The target is ADP-ribosyl-(dinitrogen reductase) hydrolase from Betaproteobacteria.

Target sequence: MLLNNIVIVPEIRHKLETKHQVREIEVHQCFLNRDGPYVEDTEEEHATDSGYPTEWFVAETDKGRLLKVFFVYENGNVYVKSAFDANEKSIALYEQERDAAG

Starting antibody Fv, with heavy chain (HC) and light chain (LC) each numbered sequentially: VH: EVQLVQSGAEVKKPGSSVKVSCKASGGSVNNFGLSWVRQAPGQGLEWMGGIEPRRGMINYAQKFQGRVTITADESTSTAYMELSSLRSEDTAVYYCARPLVKKLGGPDSTYSWGQGTLVTVSS VL: NFMLTQPHSVSESPGKTVTISCTRSSGSGLDFGIYWYQQRPGSAPTTVIYRGDKRPSGVPDRFSGSIDSSSNSASLTISGLKTEDEADYYCQSVDVTTNALVFGGGTKLTVL

In silico complex, binder last:
Amino acid sequence: MLLNNIVIVPEIRHKLETKHQVREIEVHQCFLNRDGPYVEDTEEEHATDSGYPTEWFVAETDKGRLLKVFFVYENGNVYVKSAFDANEKSIALYEQERDAAG
Amino acid sequence: EVQLVQSGAEVKKPGSSVKVSCKASGGSVNNFGLSWVRQAPGQGLEWMGGIEPRRGMINYAQKFQGRVTITADESTSTAYMELSSLRSEDTAVYYCARPLVKKLGGPDSTYSWGQGTLVTVSS
Amino acid sequence: NFMLTQPHSVSESPGKTVTISCTRSSGSGLDFGIYWYQQRPGSAPTTVIYRGDKRPSGVPDRFSGSIDSSSNSASLTISGLKTEDEADYYCQSVDVTTNALVFGGGTKLTVL
């Protein structure tokens, strides 16, 4: 059974395009271009009661744009929650996480 | 630099299974996606499937669905591809390959192919 | 999924320029995920172009890639051909709706 694990619901797609100027294809590119861990979002206001944590990573689009991508992994699916240009703090934190993982 | 080192050549009978390993050395297999690609004698490259090891997110090519199983072992930094119900037309070189990615904050990462594993299916 | 069509073979003389095409059969999206691989006889493939037009470290600048979105095609161009460029060349794209890789049929480059 071939699975497409990345889910971007219409309301998320609209938010990405209008608020962050991020196209859906750029999010797919970031998942393909990932070279580093998935990092759990430990912010208390982002915690869920469902037991499915929000996770994030930083990666480039094919054109070189650095995005911070947020998702929830649930039952074989990756539900994208947000994606926007990574700031210097997020990039530095992600590099620390990548160095510790590998 | 990350190197992908595969298990050795195998000779198999029709109807059996083969499991090829691909060890990532110089890096963690969990930090990148990995693809399995085969090439029959005199033929082109054929994608079999891929894995994102940290989550076990797996895609199989439709042609191989039901016959191929792709797994990874984080503790040994090794990925596996198992092909069952082997036929003579499964005779091929099997490659694992890391998709090319740009390392964050550094030079472009080189894309790595394993050296290939010859699987010969004959009676 | 879509198909990627390449010419079966091309040939050209040393020092000249060759262009290998890669055309997507349906849909759009050659703006992303186009890779080019070189495979010499008896060897594993190596990447010569990624993301349409980028060279990995160590690949000579005489290798270049381009994408023509209007014709849904990509091209690998090799200038200043050398005999060591004689190889099979494969394009590859990604079907982002399924995350499936799609390879072209391959092109045999002969350097005469």
């Amino acid at each position: 059974m071939l699975l497409n694990n990345i889910v971007i619901v219409p309301e998320i797609r609209h938010k990405l395009e209008t608020k962050h100027q991020v196209r859906e294809i750029e999010v797919h590119q970031c998942f393909l271009n990932r070279d580093g861990p998935y990092v759990e979002d430990t912010e208390e206001e982002h915690a869920t009661d469902s037991g499915y944590p929000t996770e994030w990573f930083v990666a480039e689009t094919d054109k070189g744009r650095l995005l911070k991508v947020f998702f929830v992994y649930e039952n074989g699916n990756v539900y994208v929650k947000s994606a926007f240009d990574a700031n210097e703090k997020s990039i530095a934190l992600y590099e620390q996480e990548r160095d510790a993982a590998g | 630099e990350v190197q992908l080192v595969q298990s050795g050549a195998e000779v198999k009978k029709p109807g059996s299974s083969v499991k090829v390993s691909c060890k990532a050395s110089g890096g963690s297999v969990n930090n990148f996606g990995l693809s399995w690609v085969r090439q029959a004698p005199g033929q082109g490259l054929e994608w079999m499937g891929g894995i994102e090891p940290r989550r076990g997110m797996i895609n199989y090519a439709q042609k191989f669905q039901g016959r191929v199983t792709i797994t990874a072992d984080e503790s040994t930094s090794t990925a596996y591809m198992e092909l069952s119900s082997l036929r003579s037309e499964d005779t091929a070189v099997y490659y694992c390959a890391r998709p090319l990615v740009k390392k964050l904050g550094g030079p472009d990462s080189t894309y790595s192919w394993g050296q290939g594993t010859l699987v010969t299916v004959s009676s | 999924n879509f198909m990627l069509t390449q010419p079966h073979s091309v040939s050209e003389s040393p020092g000249k320029t060759v262009t290998i095409s890669c055309t997507r059969s349906s849909g759009s999206g050659l703006d992303f995920g186009i890779y080019w691989y070189q495979q010499r006889p008896g060897s594993a493939p190596t990447t010569v172009i990624y993301r349409g037009d980028k060279r990995p470290s160590g690949v000579p600048d005489r290798f270049s890639g381009s994408i023509d979105s209007s014709s849904n095609s990509a091209s690998l161009t090799i200038s200043g051909l050398k005999t060591e460029d004689e190889a099979d060349y494969y394009c590859q794209s990604v079907d982002v709706t399924t995350n499936a890789l799609v390879f072209g049929g391959g092109t045999k480059l002969t350097v005469l």

All structures and binding effects described here are computed predictions, not measurements.

For the HC F32D/V101W design, predicted binding weakens relative to the starting Fv, our first reference. In that reference, HC Phe32 in CDR-H1 only grazes target Arg34 and Asp35, while HC Val101 in CDR-H3 rests against target Asn33 and Asp35. The mutant cannot be placed reliably on the target. An aspartate near target Asp35 may be repelled, or tryptophan may be too large for the valine's space, but the two effects cannot be separated.

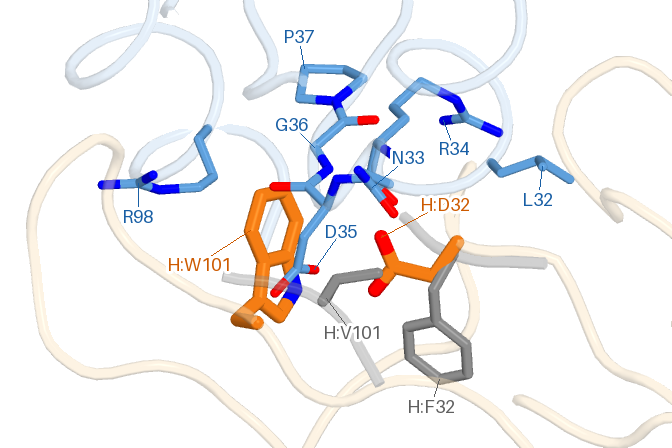
HC F32D/V101W laid onto the reference pose near target Asn33, Arg34 and Asp35, with old side chains gray, new ones orange and target residues blue. Only one of the repeated predictions is pictured each time, with dashes for its possible hydrogen bonds; some don't hold up in repeat predictions, and the text doesn't count them.

Next is HC N31I/K103E; relative to the reference, predicted binding deteriorates. HC Asn31 in CDR-H1 lies against target Gly36, their backbones joined by a hydrogen bond, and HC Lys103 in CDR-H3 brushes target Asp35 and Arg98. No dependable pose emerges for the mutant. Branched isoleucine might disturb the backbone pairing, and the charge reversal might be unwelcome near target Asp35.

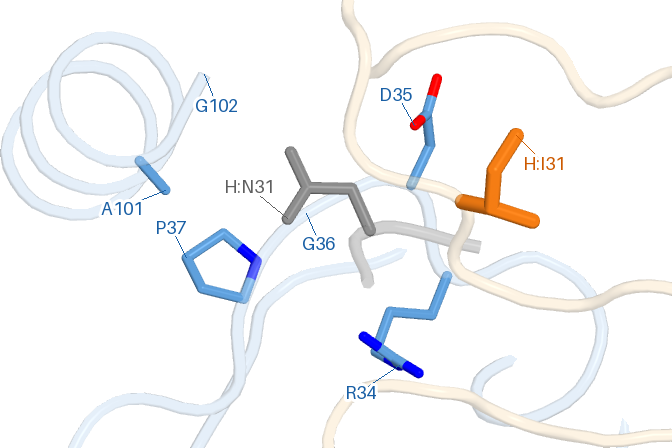
HC N31I laid onto the reference pose beside target Arg34 to Pro37.

Introducing HC N31V with LC R51G is predicted to lower binding. Besides placing another branched residue opposite target Gly36, this removes a CDR-L2 arginine that forms a salt bridge with target Glu60 and leans on target Asn33 and Asp62. Glycine has no side chain to replace those contacts. The mutant's placement is uncertain, and either mutation could be responsible.

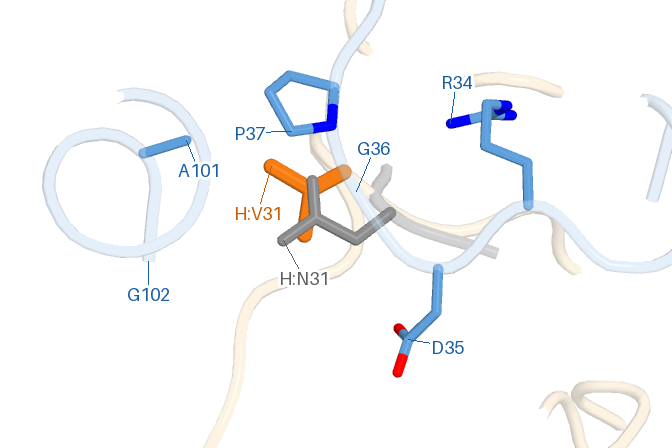
HC N31V beside target Asp35, Gly36 and Pro37.

The binder is altered by HC M57I, and its modelled grip stays about as it was. In CDR-H2, the methionine contacts target Tyr73, whereas isoleucine contacts target Asn4. One aliphatic side chain apparently can stand in for another here. With no clear gain, the reference keeps methionine.

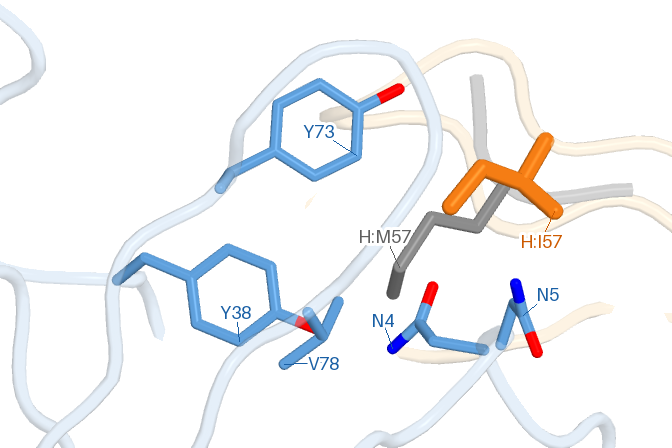
HC M57I with target Asn4 and Tyr73.

With HC M57F/N59F, the binder is expected to hold the target less firmly. These CDR-H2 positions originally meet target Tyr73 and Leu2, respectively. Phenylalanine looks like a reasonable partner for both, yet the mutant has no well-defined pose. Two rigid rings close together may demand more room than this surface offers.

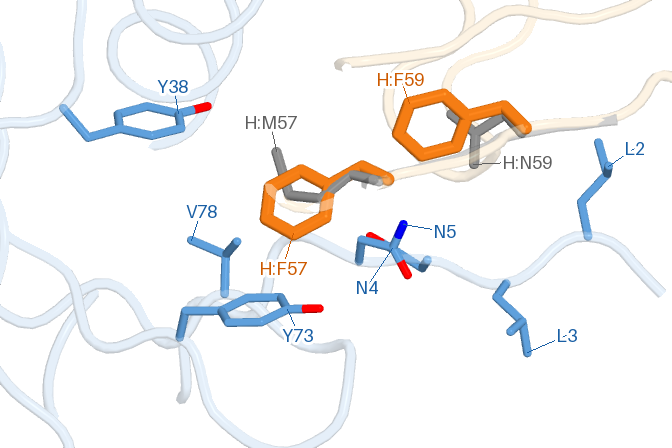
HC M57F/N59F near target Leu2 and Tyr73.

LC R51S pushes predicted binding downward. Serine is too short to reproduce the arginine's reach and has no charge to pair with target Glu60, and the mutant cannot be positioned with confidence. This single mutation isolates the value of LC Arg51, probably as a long, positive side chain beside the acidic target residues Glu60 and Asp62. That reading also fits the earlier glycine design.

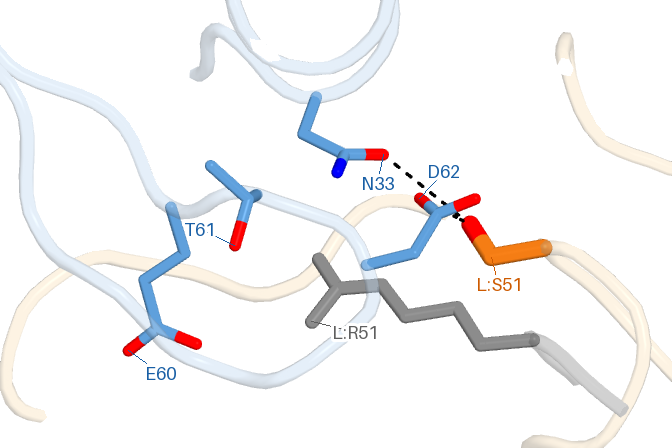
LC R51S with target Asn33, Glu60 and Asp62.

For the HC R98N design, predicted binding grows stronger, and it becomes the reference. The arginine, at the base of CDR-H3, forms a salt bridge with target Asp35; asparagine makes no lasting contact. Elsewhere, HC Asn31 trades its backbone bond with target Gly36 for one to target Arg34 and gains contact with target Pro37, while HC Arg54 leaves target Tyr38. These shifts do not readily explain the improvement.

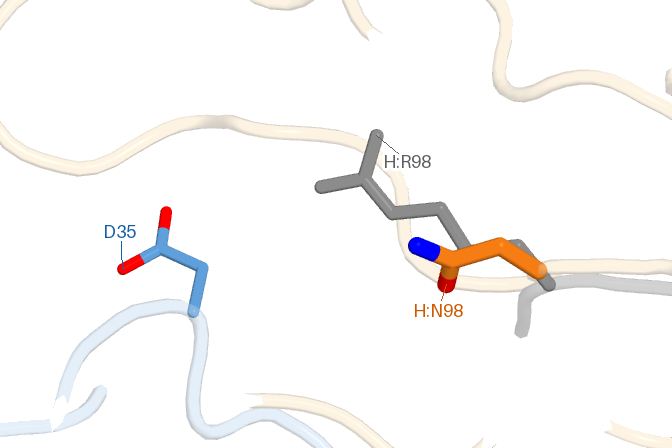
HC R98N with target Asp35.

Next is HC R55F/I58T; computed binding improves, and both mutations are carried forward. In CDR-H2, HC Arg55 pairs with target Glu55 and touches target Tyr73. Phenylalanine gives up the salt bridge but settles among target Tyr38, Phe71 and Tyr73. HC Thr58 just reaches target Asn4, where isoleucine had no stable contact. The HC Asn31 bond to target Gly36 and the HC Arg54 contact with target Tyr38 also return, and HC Asn30 gains a backbone hydrogen bond to target Arg34. A ring joining an aromatic cluster is a plausible explanation, although neither mutation is tested alone.

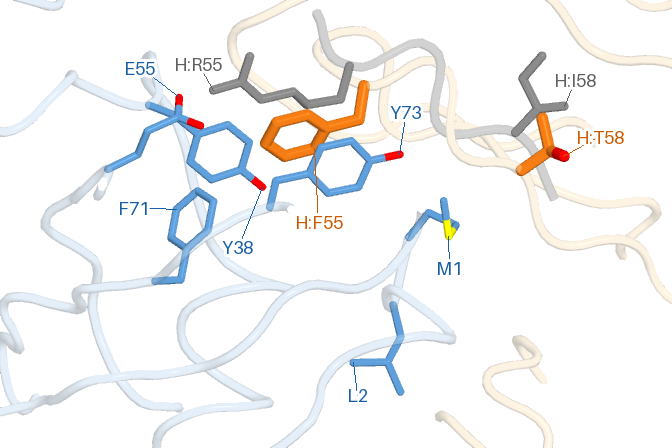
HC R55F/I58T with target Tyr38, Glu55, Phe71 and Tyr73.

Introducing HC G105Q leaves predicted binding essentially intact, so the reference stands. The CDR-H3 glycine hardly reaches target Glu95, while glutamine lies against it. Further contacts appear with the target's N-terminus, but HC Leu104 loses its backbone hydrogen bond to target Arg98. The gains and the loss may offset each other.

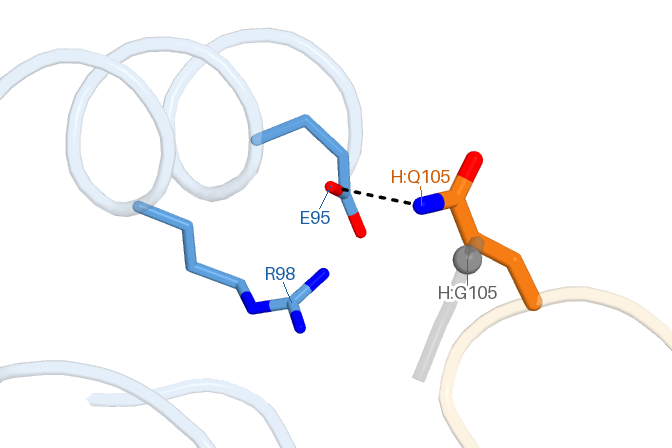
HC G105Q with target Glu95 and Arg98.

The binder is altered by HC L104N, and its computed grip is about the same. This CDR-H3 leucine sits on a hydrophobic patch of target Val58, Leu66 and Tyr94 and makes a backbone hydrogen bond to target Arg98. Asparagine keeps none of this, so the contacts do not account for the result. Leucine stays, but it may contribute less than its appearance suggests.

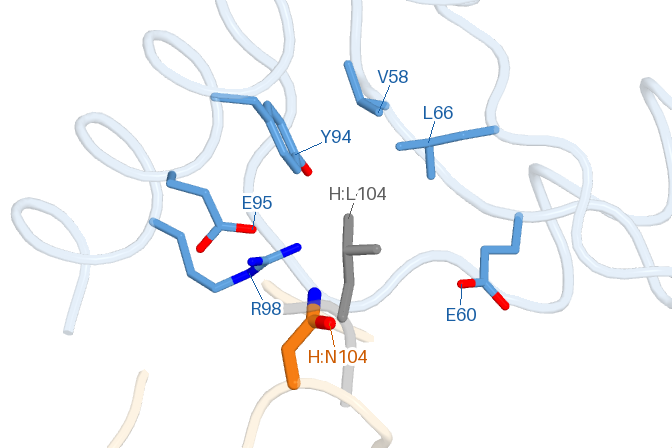
HC L104N with target Val58, Leu66, Tyr94 and Arg98.

With LC D31H/N99L, the binder is predicted to hold the target less firmly. Histidine in CDR-L1 retains the aspartate's contact with target Ile25 and its backbone hydrogen bond to target Gln29. Leucine in CDR-L3 meets target Leu3 and Asn4, just as asparagine does, and HC Ser109 even gains a hydrogen bond to target Asp35. Nothing in these contacts explains the decline, and both mutations are set aside.

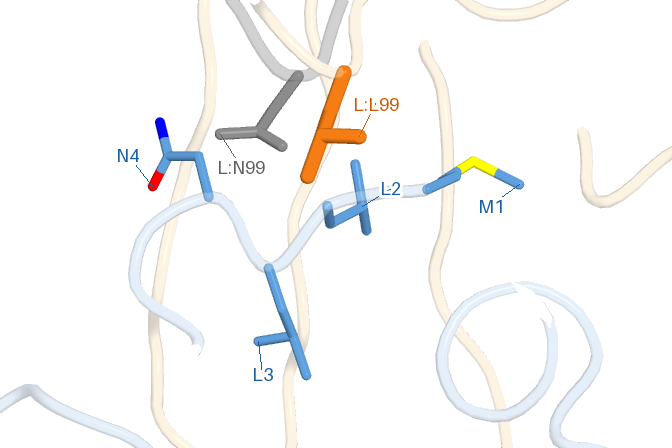
LC N99L beside target Met1 to Asn4.

HC E52T/F55V pushes predicted binding sharply downward. In CDR-H2, HC Glu52 forms a salt bridge with target Arg34 and touches target Leu3 and Tyr38, while HC Phe55 occupies the aromatic cluster. Threonine removes the charge, valine removes the ring, and no reliable pose remains. The size of the loss suggests that this part of the loop anchors the interface, though each mutation's share is unknown.

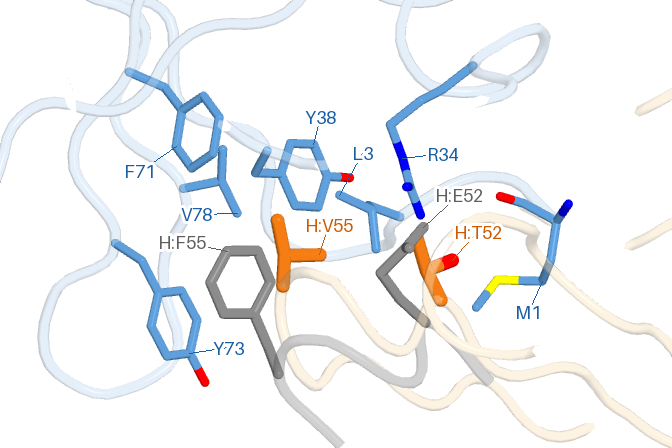
HC E52T/F55V laid onto the reference pose near target Arg34, Tyr38, Phe71 and Tyr73.

For the HC M57Y design, predicted binding weakens. In the current reference, this CDR-H2 methionine contacts target Leu3, Asn5 and Tyr73. Tyrosine keeps target Leu3 but exchanges the others for target Asn4 and Gly76. Taken with the tolerated isoleucine and the unfavorable phenylalanine pair, this suggests that the site suits an aliphatic chain better than a bulky ring.

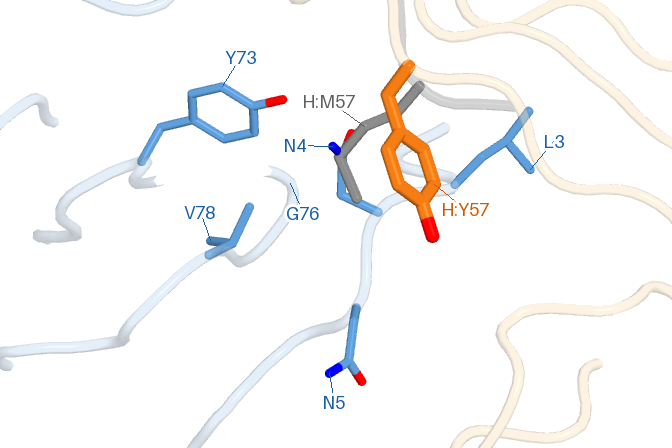
HC M57Y with target Leu3, Asn4, Asn5, Tyr73 and Gly76.

Next is HC G33I with LC N99F; modelled binding improves, and this design becomes the reference. HC Gly33 in CDR-H1 only skims target Met1 and Arg34, whereas isoleucine presses against target Met1 and Leu32. In CDR-L3, phenylalanine keeps the asparagine's contact with target Leu3 and swaps target Asn4 for His28. HC Phe55, Asn59 and Lys102 also gain contacts with target Val78, Met1 and Glu60, respectively, while HC Met57 leaves target Tyr73. Together the mutations probably bury more nonpolar surface, but neither can take the credit alone.

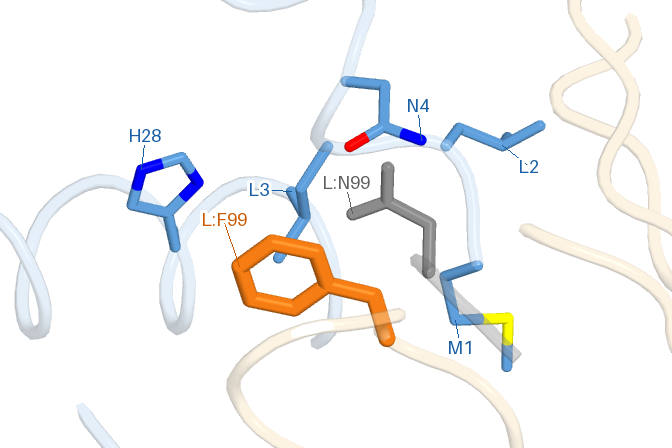
LC N99F with target Leu3, Asn4 and His28.

Introducing HC N31E/F32W is expected to lower binding. In CDR-H1, glutamate preserves the backbone pairing with target Gly36 but brings a negative charge close to target Asp35. Tryptophan, like the phenylalanine it replaces, scarcely meets target Arg34 and Asp35, and HC Met57 loses contact with target Asn5. Charge repulsion is a plausible cause, though the larger ring may contribute.

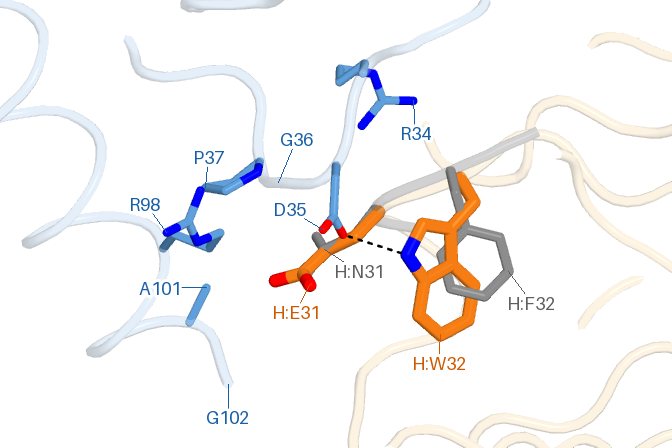
HC N31E/F32W near target Arg34, Asp35 and Gly36.

The binder is altered by HC N98R with LC G29I. Its predicted grip tightens, and both mutations are kept. Where asparagine makes no steady contact, the restored CDR-H3 arginine again pairs with target Asp35. LC position 29 in CDR-L1 has no lasting target contact as either glycine or isoleucine, yet LC Val96 now reaches target Ile25 and LC Phe99 reaches target Leu32. Isoleucine may help shape the neighboring loops. Since removing the same arginine was favorable earlier, the salt bridge cannot simply be credited: its value may depend on its surroundings, or the gain may come from the LC mutation.

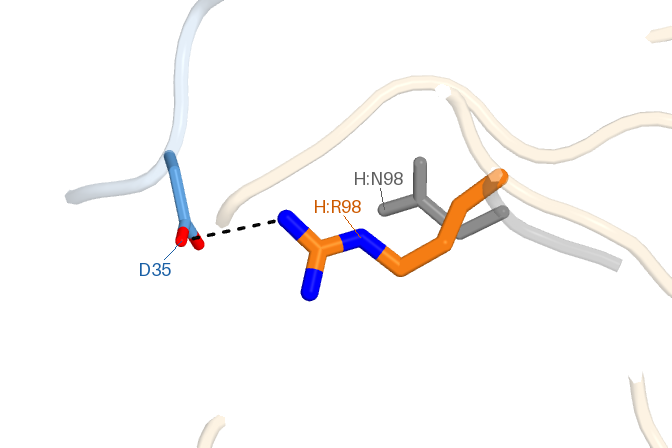
HC N98R with target Asp35.

This last design is the best of the series and is predicted to bind far better than the start. It differs from the start by HC G33I/R55F/I58T and LC G29I/N99F, with HC position 98 back at arginine.

Final sequence: VH: EVQLVQSGAEVKKPGSSVKVSCKASGGSVNNFILSWVRQAPGQGLEWMGGIEPRFGMTNYAQKFQGRVTITADESTSTAYMELSSLRSEDTAVYYCARPLVKKLGGPDSTYSWGQGTLVTVSS VL: NFMLTQPHSVSESPGKTVTISCTRSSGSILDFGIYWYQQRPGSAPTTVIYRGDKRPSGVPDRFSGSIDSSSNSASLTISGLKTEDEADYYCQSVDVTTFALVFGGGTKLTVL

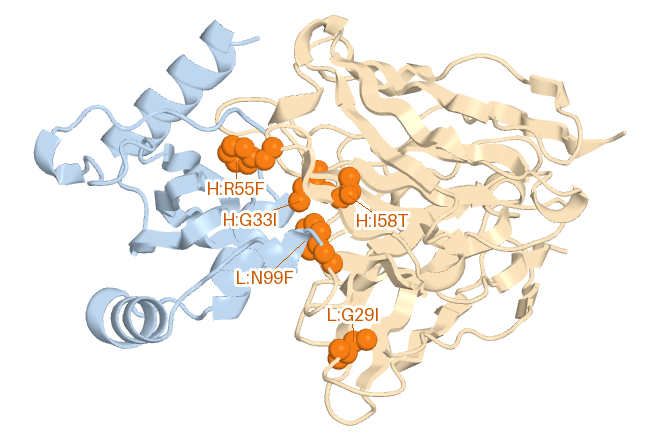
The whole final complex, with the target pale blue, the binder pale orange and side chains that differ from the start shown as orange spheres.

The predictions favor a binder that combines nonpolar packing with well-placed charges. In CDR-H2, they favor an aromatic ring at HC 55 against target Tyr38, Phe71, Tyr73 and Val78, together with an acidic residue at HC 52 facing target Arg34. They favor arginine at LC 51 opposite target Glu60, and an aliphatic chain at HC 57. Isoleucine at HC 33 and phenylalanine at LC 99, supported only as a pair, cover target Leu2, Leu3 and Leu32 in the final model, while HC Asn30 and Asn31 make backbone hydrogen bonds to the target's Arg34 to Gly36 loop. The preference at HC 98 is unresolved, and HC 104 and 105 tolerate the polar replacements tried.

The predictions disfavor a ring at HC 57, a small neutral residue at LC 51, and especially the loss of the HC 52 charge and HC 55 ring together. They also caution against acidic, branched or bulkier replacements at HC 31, 32 and 101 around target Asp35 and Gly36, although that evidence comes entirely from paired mutations.